Client: A histidine lies in a loop at this site, the residue that gives the histidine phosphatase family its name. My target is a protein of that family from an uncultured Pseudoteredinibacter sp., possibly just one domain: MEAHTKVKHLSAPLFFLRHGQTNWNLERRLQGLNDVSLNETGFQQAKSLAPLIHELEIKDCICSPMLRARQTLAQLQLNCPVRVDHKWQELSINLQSLQPPRAKLAPEQLKPYTLIVSHGSVFEALCHTLAIPVKVLDNCSLVEISIGNTIKIHHSGYPLVNRQE

My starting design is an 80-residue minibinder: MPEIYNLDELYDLLDEVDAKADEGGVDDVIDYMYYMIKEAFGENKGDEFYNIAMSIYEKKGFKEFMKYTYKVADKMIIYS

The two are predicted to dock like this:
């Protein structure tokens, strides 16, 4: 009868993609709330992911309004509905508590097989909401969060275009 | 070895904080962190860091100041 846990109630897998590399990432400058563009590597990272993402059953996409996220999305050439949602934009750091940011993401209300294109701070908030141990995502890392809060890493780190020989 | 960050040129915020502590202690660490936070989140956030970090140093000493600073630096990696 009552088999409910307090695990967030995802109805289908959720996919999360951190934006591609920017020059500030490369330079060890923290971007935070600055609207920094992808660099050449970031564009190539995102472009190289398109075949992998096309093989997934992505049915909906939500993107951060920030330039680096939108540029990443553009390289994927998705055929599903896409919308920009400020809920998924970069968050400010809480210097007093250092706890994950409080964001009302409501991942359990997303359409099945939604891809989120967003930022590391937002991934931390999402993991906190779902009671998942936080992982640091590299630029253009693609992860899947399944029912039961299992994380599957589809791609980690940077595509090495010049190393595909 | 990833091509995105040249390993000869890669820096870790934690490594730079260590270097600043070795070079000039609290003053160098706080100047470095203030700059990084101000650039990312603006002057008010930089000032907030300064006030919290210095309060910890004054009340609890260098060890607790460094613990807080490392936690901030580690968290800031997520915001890059």
């Amino acid at each position: 009868m009552e088999a409910h846990t307090k695990v967030k109630h995802l109805s289908a897998p959720l996919f999360f993609l951190r934006h591609g590399q920017t020059n500030w990432n490369l330079e060890r400058r923290l971007q935070g709330l600055n609207d920094v563009s992808l660099n050449e590597t970031g564009f190539q990272q995102a472009k190289s992911l398109a075949p992998l993402i096309h093989e997934l059953e992505i049915k909906d996409c939500i993107c951060s309004p920030m330039l680096r996220a939108r540029q990443t999305l553009a390289q994927l050439q998705l055929n599903c509905p896409v919308r920009v949602d400020h809920k998924w934009q970069e968050l400010s750091i809480n210097l007093q508590s250092l706890q994950p940011p409080r964001a009302k993401l409501a991942p359990e209300q997303l359409k099945p097989y939604t891809l989120i294109v967003s930022h590391g701070s937002v991934f931390e908030a999402l993991c906190h909401t779902l009671a998942i141990p936080v992982k640091v995502l590299d630029n253009c890392s693609l992860v899947e969060i399944s029912i039961g809060n299992t994380i599957k890493i589809h791609h980690s780190g940077y595509p090495l275009v010049n190393r595909q020989e | 070895m990833p091509e995105i960050y040249n390993l000869d040129e890669l820096y870790d915020l934690l490594d730079e904080v260590d270097a600043k502590a070795d070079e000039g202690g609290v003053d160098d660490v706080i100047d470095y962190m203030y700059y990084m936070i101000k650039e990312a989140f603006g002057e008010n956030k930089g000032d907030e860091f300064y006030n919290i970090a210095m309060s910890i140093y004054e009340k609890k000493g260098f060890k607790e100041f460094m613990k807080y600073t490392y936690k901030v630096a580690d968290k800031m990696i997520i915001y890059s």

How do they meet?

Consultant: Every structure and every verdict on binding here is computed, not measured. The binder's second helix meets the target's loop around Leu30, its third and fourth helices flank target Ile93 and Leu95, and its C-terminal end reaches target Ser121 and Arg18. Each variant is compared with the parent, the best design so far.

Client: What do E3F and I4L do, in the N-terminal loop?

Consultant: The variant ranks about the same, so the parent stays. Neither position had a steady contact. Now binder Leu4 rests against target Leu137 and Ile153, and Phe3 grazes Ile153. These hydrophobic contacts bring no evident gain.

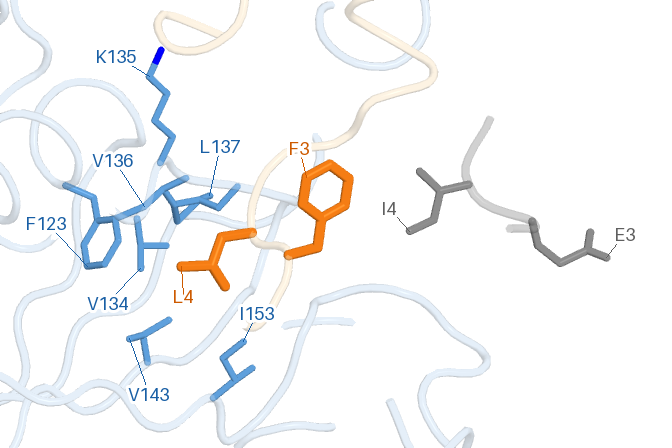
E3F and I4L near target Leu137 and Ile153, with the old binder overlaid on the new pose; old side chains are gray, new ones orange and target residues blue. Only one of the repeated predictions is pictured each time, with dashes for its possible hydrogen bonds; some don't hold up in repeat predictions, and the text doesn't count them.

Client: And E3F with E39R and Y79N?

Consultant: Predicted binding is far weaker, with no reliable pose. In the parent, Glu39 on helix 2 forms a salt bridge with target Arg29, and Tyr79 on helix 4 lies against target Leu91, Ser92, Ile93 and Ser121. Reversing that charge and removing that ring could each be costly.

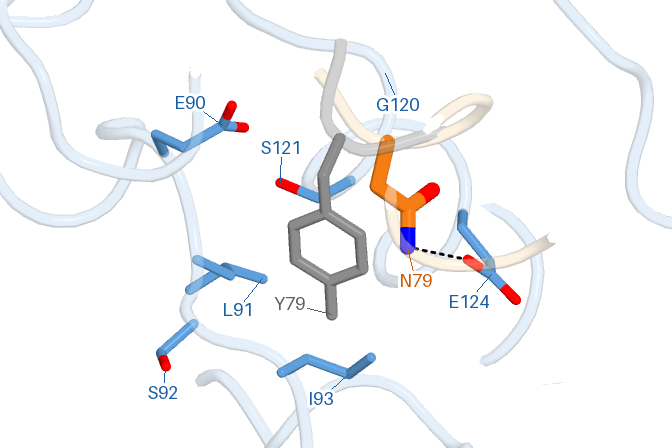
Y79N amid target Leu91, Ser92, Ile93 and Ser121.

Client: Suppose it is Y79I, with L13F in helix 1?

Consultant: That ranks worse. Binder Phe13 gains contact with target Leu30, but Ile79 loses the tyrosine's contacts with target Gly32, Leu91 and Ser92. It also takes over the backbone hydrogen bond to target Ser121 from binder Ile78. A shorter, branched side chain probably fills this space less well.

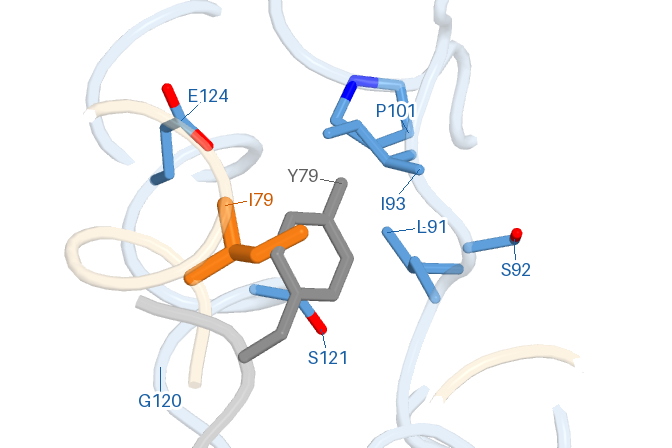
Y79I beside target Leu91, Ser92, Ile93 and Ser121.

Client: How about Y5R in the N-terminal loop and M76A in helix 4?

Consultant: Predicted binding is far stronger, and this becomes the parent. Position 5 only brushes the target, at Tyr158 before and Arg29 now, while Ala76 touches target Leu30 as the methionine did. The new contacts lie elsewhere: binder Ile4 meets target Arg29, Asn6 meets target Arg28, and Leu7 forms a backbone hydrogen bond with that same arginine. Less bulk at 76 may let the N-terminal segment settle there, though neither swap appears alone.

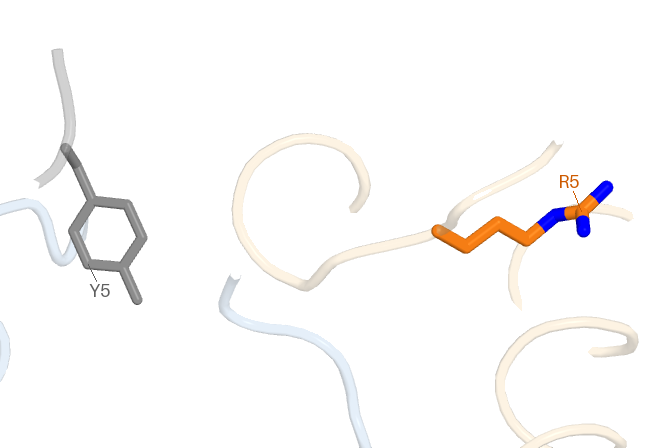
Y5R, with the old binder overlaid on the new pose and no target residue near enough to draw.

Client: What about I37N, F49Y and K75Q?

Consultant: They underperform in silico. Binder Ile37 in helix 2 and Phe49 in helix 3 both pressed against target Leu95, which their more polar replacements hardly reach. On helix 4, Gln75 keeps a hydrogen bond to the backbone of target Leu98 but lacks the lysine's salt bridge to target Glu124. Either kind of loss could contribute.

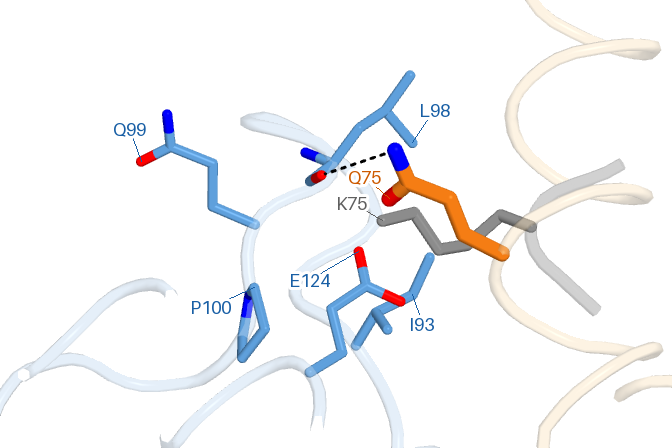
K75Q near target Ile93, Leu98 and Glu124.

Client: Take N6T, F41A and Y68W.

Consultant: The result ranks far worse. Binder Phe41, on helix 2, spanned two target loops, touching Leu30, Gly32 and Leu33 in one and Ser92 and Ile93 in the other. Alanine is too small to do that. Meanwhile Thr6 loosens contact with target Arg28 and Arg29, and Trp68 on helix 4 loses the tyrosine's hydrogen bond to the backbone of target Leu95. The missing phenyl ring is a likely cause, but it is not isolated.

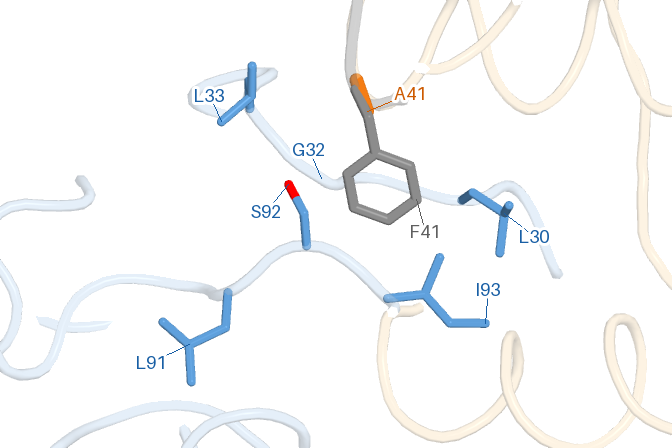
F41A between target Leu30, Leu33, Ser92 and Ile93.

Client: Where do I4F and K75R lead?

Consultant: To far weaker predicted binding. The pose shifts, Phe4 loses the isoleucine's contact with target Arg29, and binder Asn6, Leu7 and Asp8 let go of target Arg28. Arg75 keeps the salt bridge to target Glu124 but comes near the like charge of target Arg163. New contacts, including a salt bridge from binder Asp74 to Arg163, apparently do not compensate.

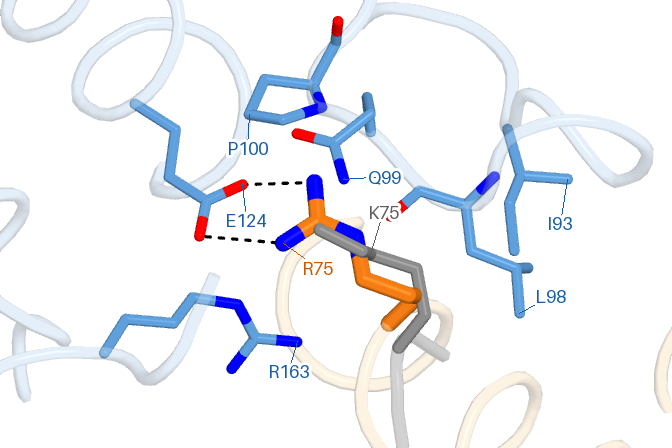
K75R with target Leu98, Glu124 and Arg163.

Client: And D8H, M36A and F49K together?

Consultant: They underperform badly in silico, and the pose is too uncertain to read. In the parent, Asp8 on helix 1 pairs with target Arg28, Met36 on helix 2 covers target Leu30, and Phe49 covers target Leu95. Removing an acid, trimming one hydrophobic side chain and charging another could all hurt.

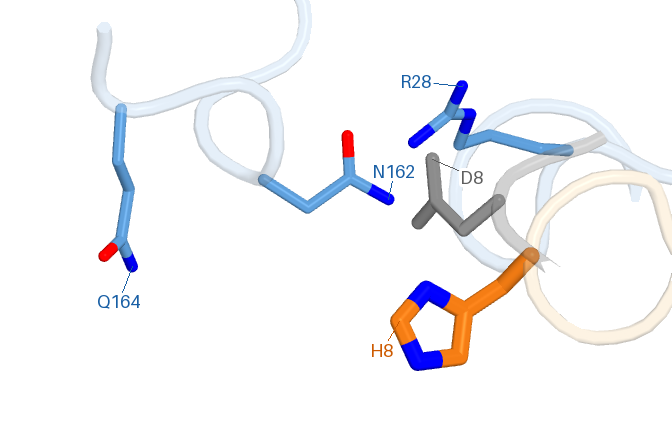
D8H near target Arg28, Asn162 and Gln164.

Client: What happens with R5S, I52V and Y68L?

Consultant: Predicted binding is weaker. Position 5 skims target Arg29 either way. On helix 3, Val52 has only a faint hold on target Leu95 and Gln96, where isoleucine fitted snugly. Binder Leu68 has no hydroxyl for the backbone of target Leu95 and no steady contact at all. Both of these shorter side chains seem to leave that loop less supported.

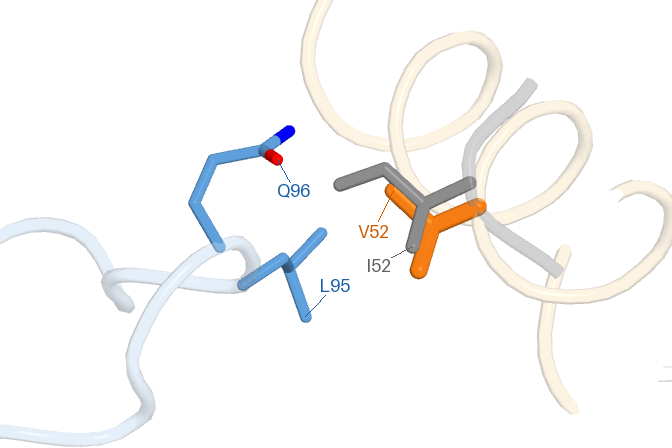
I52V beside target Leu95 and Gln96.

Client: What if K75R comes with I77E, also in helix 4?

Consultant: The ranking is essentially unchanged, and the parent stays. Binder Arg75 reproduces the lysine's contacts, including the salt bridge to target Glu124. Glu77 adds one to target Arg28, where isoleucine had no steady partner. Arginine thus looks tolerable at 75, which casts suspicion on I4F in the earlier pairing, although a gain and a loss could be cancelling here.

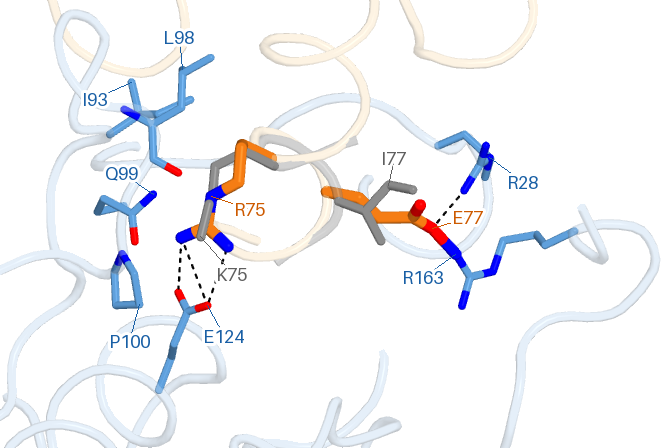
K75R and I77E with target Arg28, Leu98 and Glu124.

Client: Then I77E with R5Y and L7F?

Consultant: This outperforms the parent in silico and replaces it. Binder Phe7, on helix 1, keeps the backbone hydrogen bond to target Arg28 and now also lies along target Arg28, Arg29 and Leu30. A flat ring suits both arginine side chains and leucine. Glu77 again pairs with Arg28, while the restored Tyr5 makes only glancing contact. The ring is a plausible contributor, but the swaps share the credit.

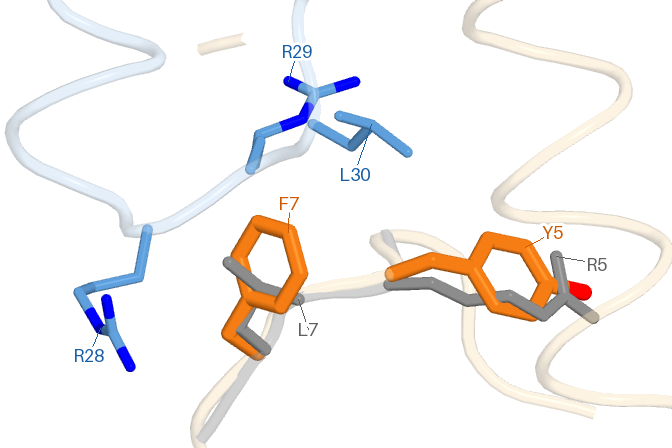
L7F and R5Y beside target Arg28, Arg29 and Leu30.

Client: How do K45F, Y68A and Y79L fare?

Consultant: They rank worse. Binder Lys45, on helix 3, hydrogen-bonded to the backbone of target Ile93 and lay against Ile93 and Leu95, whereas Phe45 meets only target Ser92. Ala68 loses the hydrogen bond to target Leu95, and Leu79 retains only target Ile93. All three swaps remove a hydrogen-bonding group beside this loop, which may explain the decline.

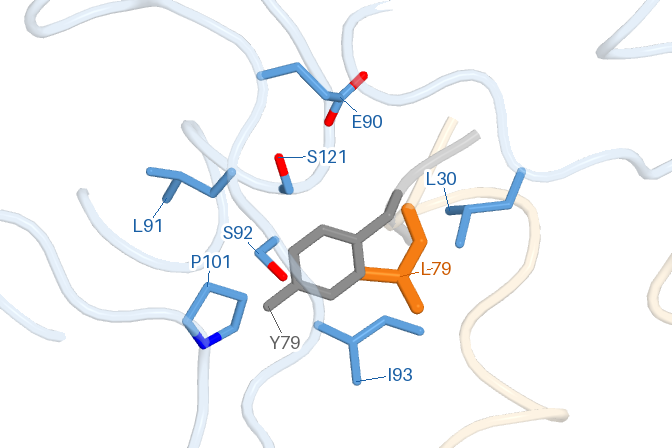
Y79L among target Leu91, Ser92, Ile93 and Ser121.

Client: And F7H with K75P?

Consultant: Predicted binding is much weaker, and no dependable pose emerges. Histidine puts a smaller, more polar ring where binder Phe7 covered target Arg28 through Leu30. Proline cannot replace the lysine's salt bridge to target Glu124, and it may also distort helix 4.

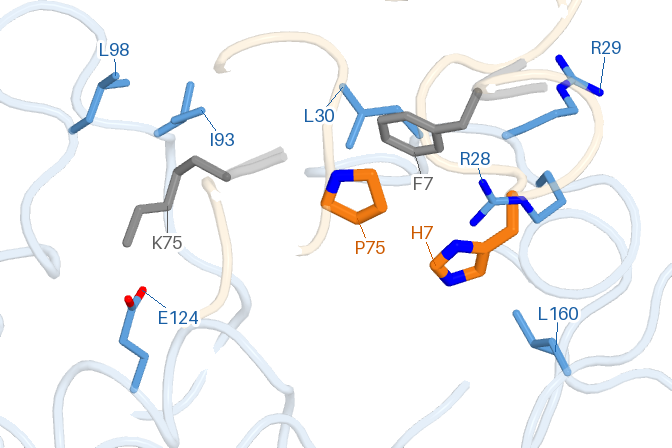
F7H and K75P near target Arg28, Leu30 and Glu124, with the variant overlaid on the parent's pose.

Client: What of N6R, F41L and K45V?

Consultant: That variant underperforms in silico. Binder Leu41 keeps target Gly32 and Ile93 but gives up Leu30, Leu33 and Ser92, and Val45 cannot hydrogen-bond through its side chain to target Ile93. Arg6 only brushes target Arg28 and Arg29, perhaps repelled by their charge, and binder Asp8 loses its salt bridge too.

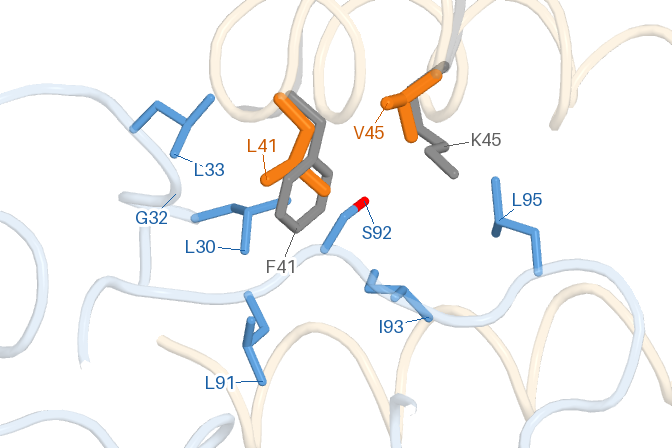
F41L and K45V near target Leu30, Leu33, Ile93 and Leu95.

Client: And Y5F with I78V?

Consultant: Predicted binding hardly changes, so the parent stays. Binder Phe5 is as peripheral as the tyrosine was. At the end of helix 4, Val78 keeps the backbone hydrogen bond to target Ser121 and the contacts with Ser121 and Glu124, so the lost methyl group seems dispensable.

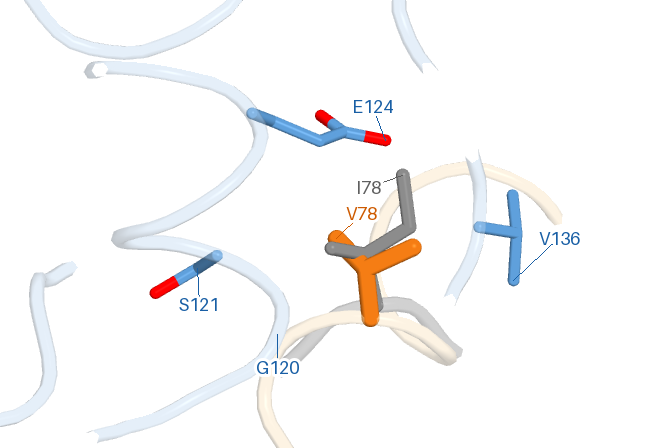
I78V beside target Gly120, Ser121 and Glu124.

Client: Which design comes out best overall?

Consultant: The one carrying L7F, M76A and I77E, with position 5 back to tyrosine. It ranks far better than the start, and its modelled interface is confident: MPEIYNFDELYDLLDEVDAKADEGGVDDVIDYMYYMIKEAFGENKGDEFYNIAMSIYEKKGFKEFMKYTYKVADKAEIYS

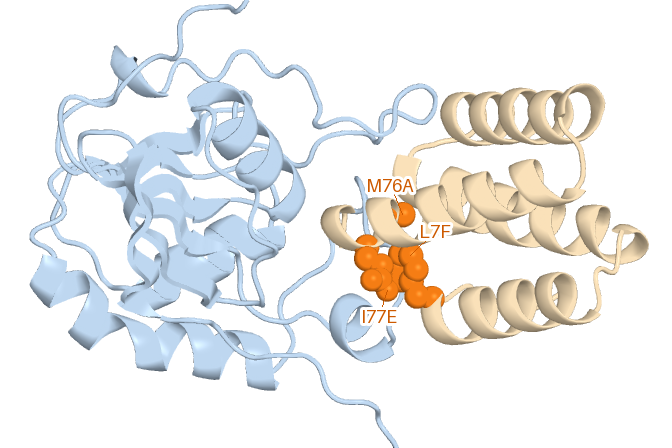
The final complex, with the target pale blue, the binder pale orange and side chains that differ from the start as orange spheres.

Client: So what does this target want from a binder?

Consultant: The predictions favor a grip on two loops, though the evidence comes from combined swaps. At target Arg28 through Leu30, they favor an aromatic ring at binder position 7, acids at 8, 39 and 77, and hydrophobic Ile4 and Met36, with a small residue at 76. Phe41 and Tyr79 bridge across to the loop around target Ile93. There, binder Phe49 and Ile52 cover target Leu95, Lys45 and Tyr68 hydrogen-bond to the backbone, and a positive charge at 75 pairs with target Glu124.

Position 5 looks permissive, and 78 accepts valine. The predictions discourage shrinking the rings at 41 and 79, putting polar groups against target Leu95, stripping the hydrogen-bond donors at 45 and 68, placing proline in helix 4, and trading the acids that face the target's arginines for neutral or positive residues.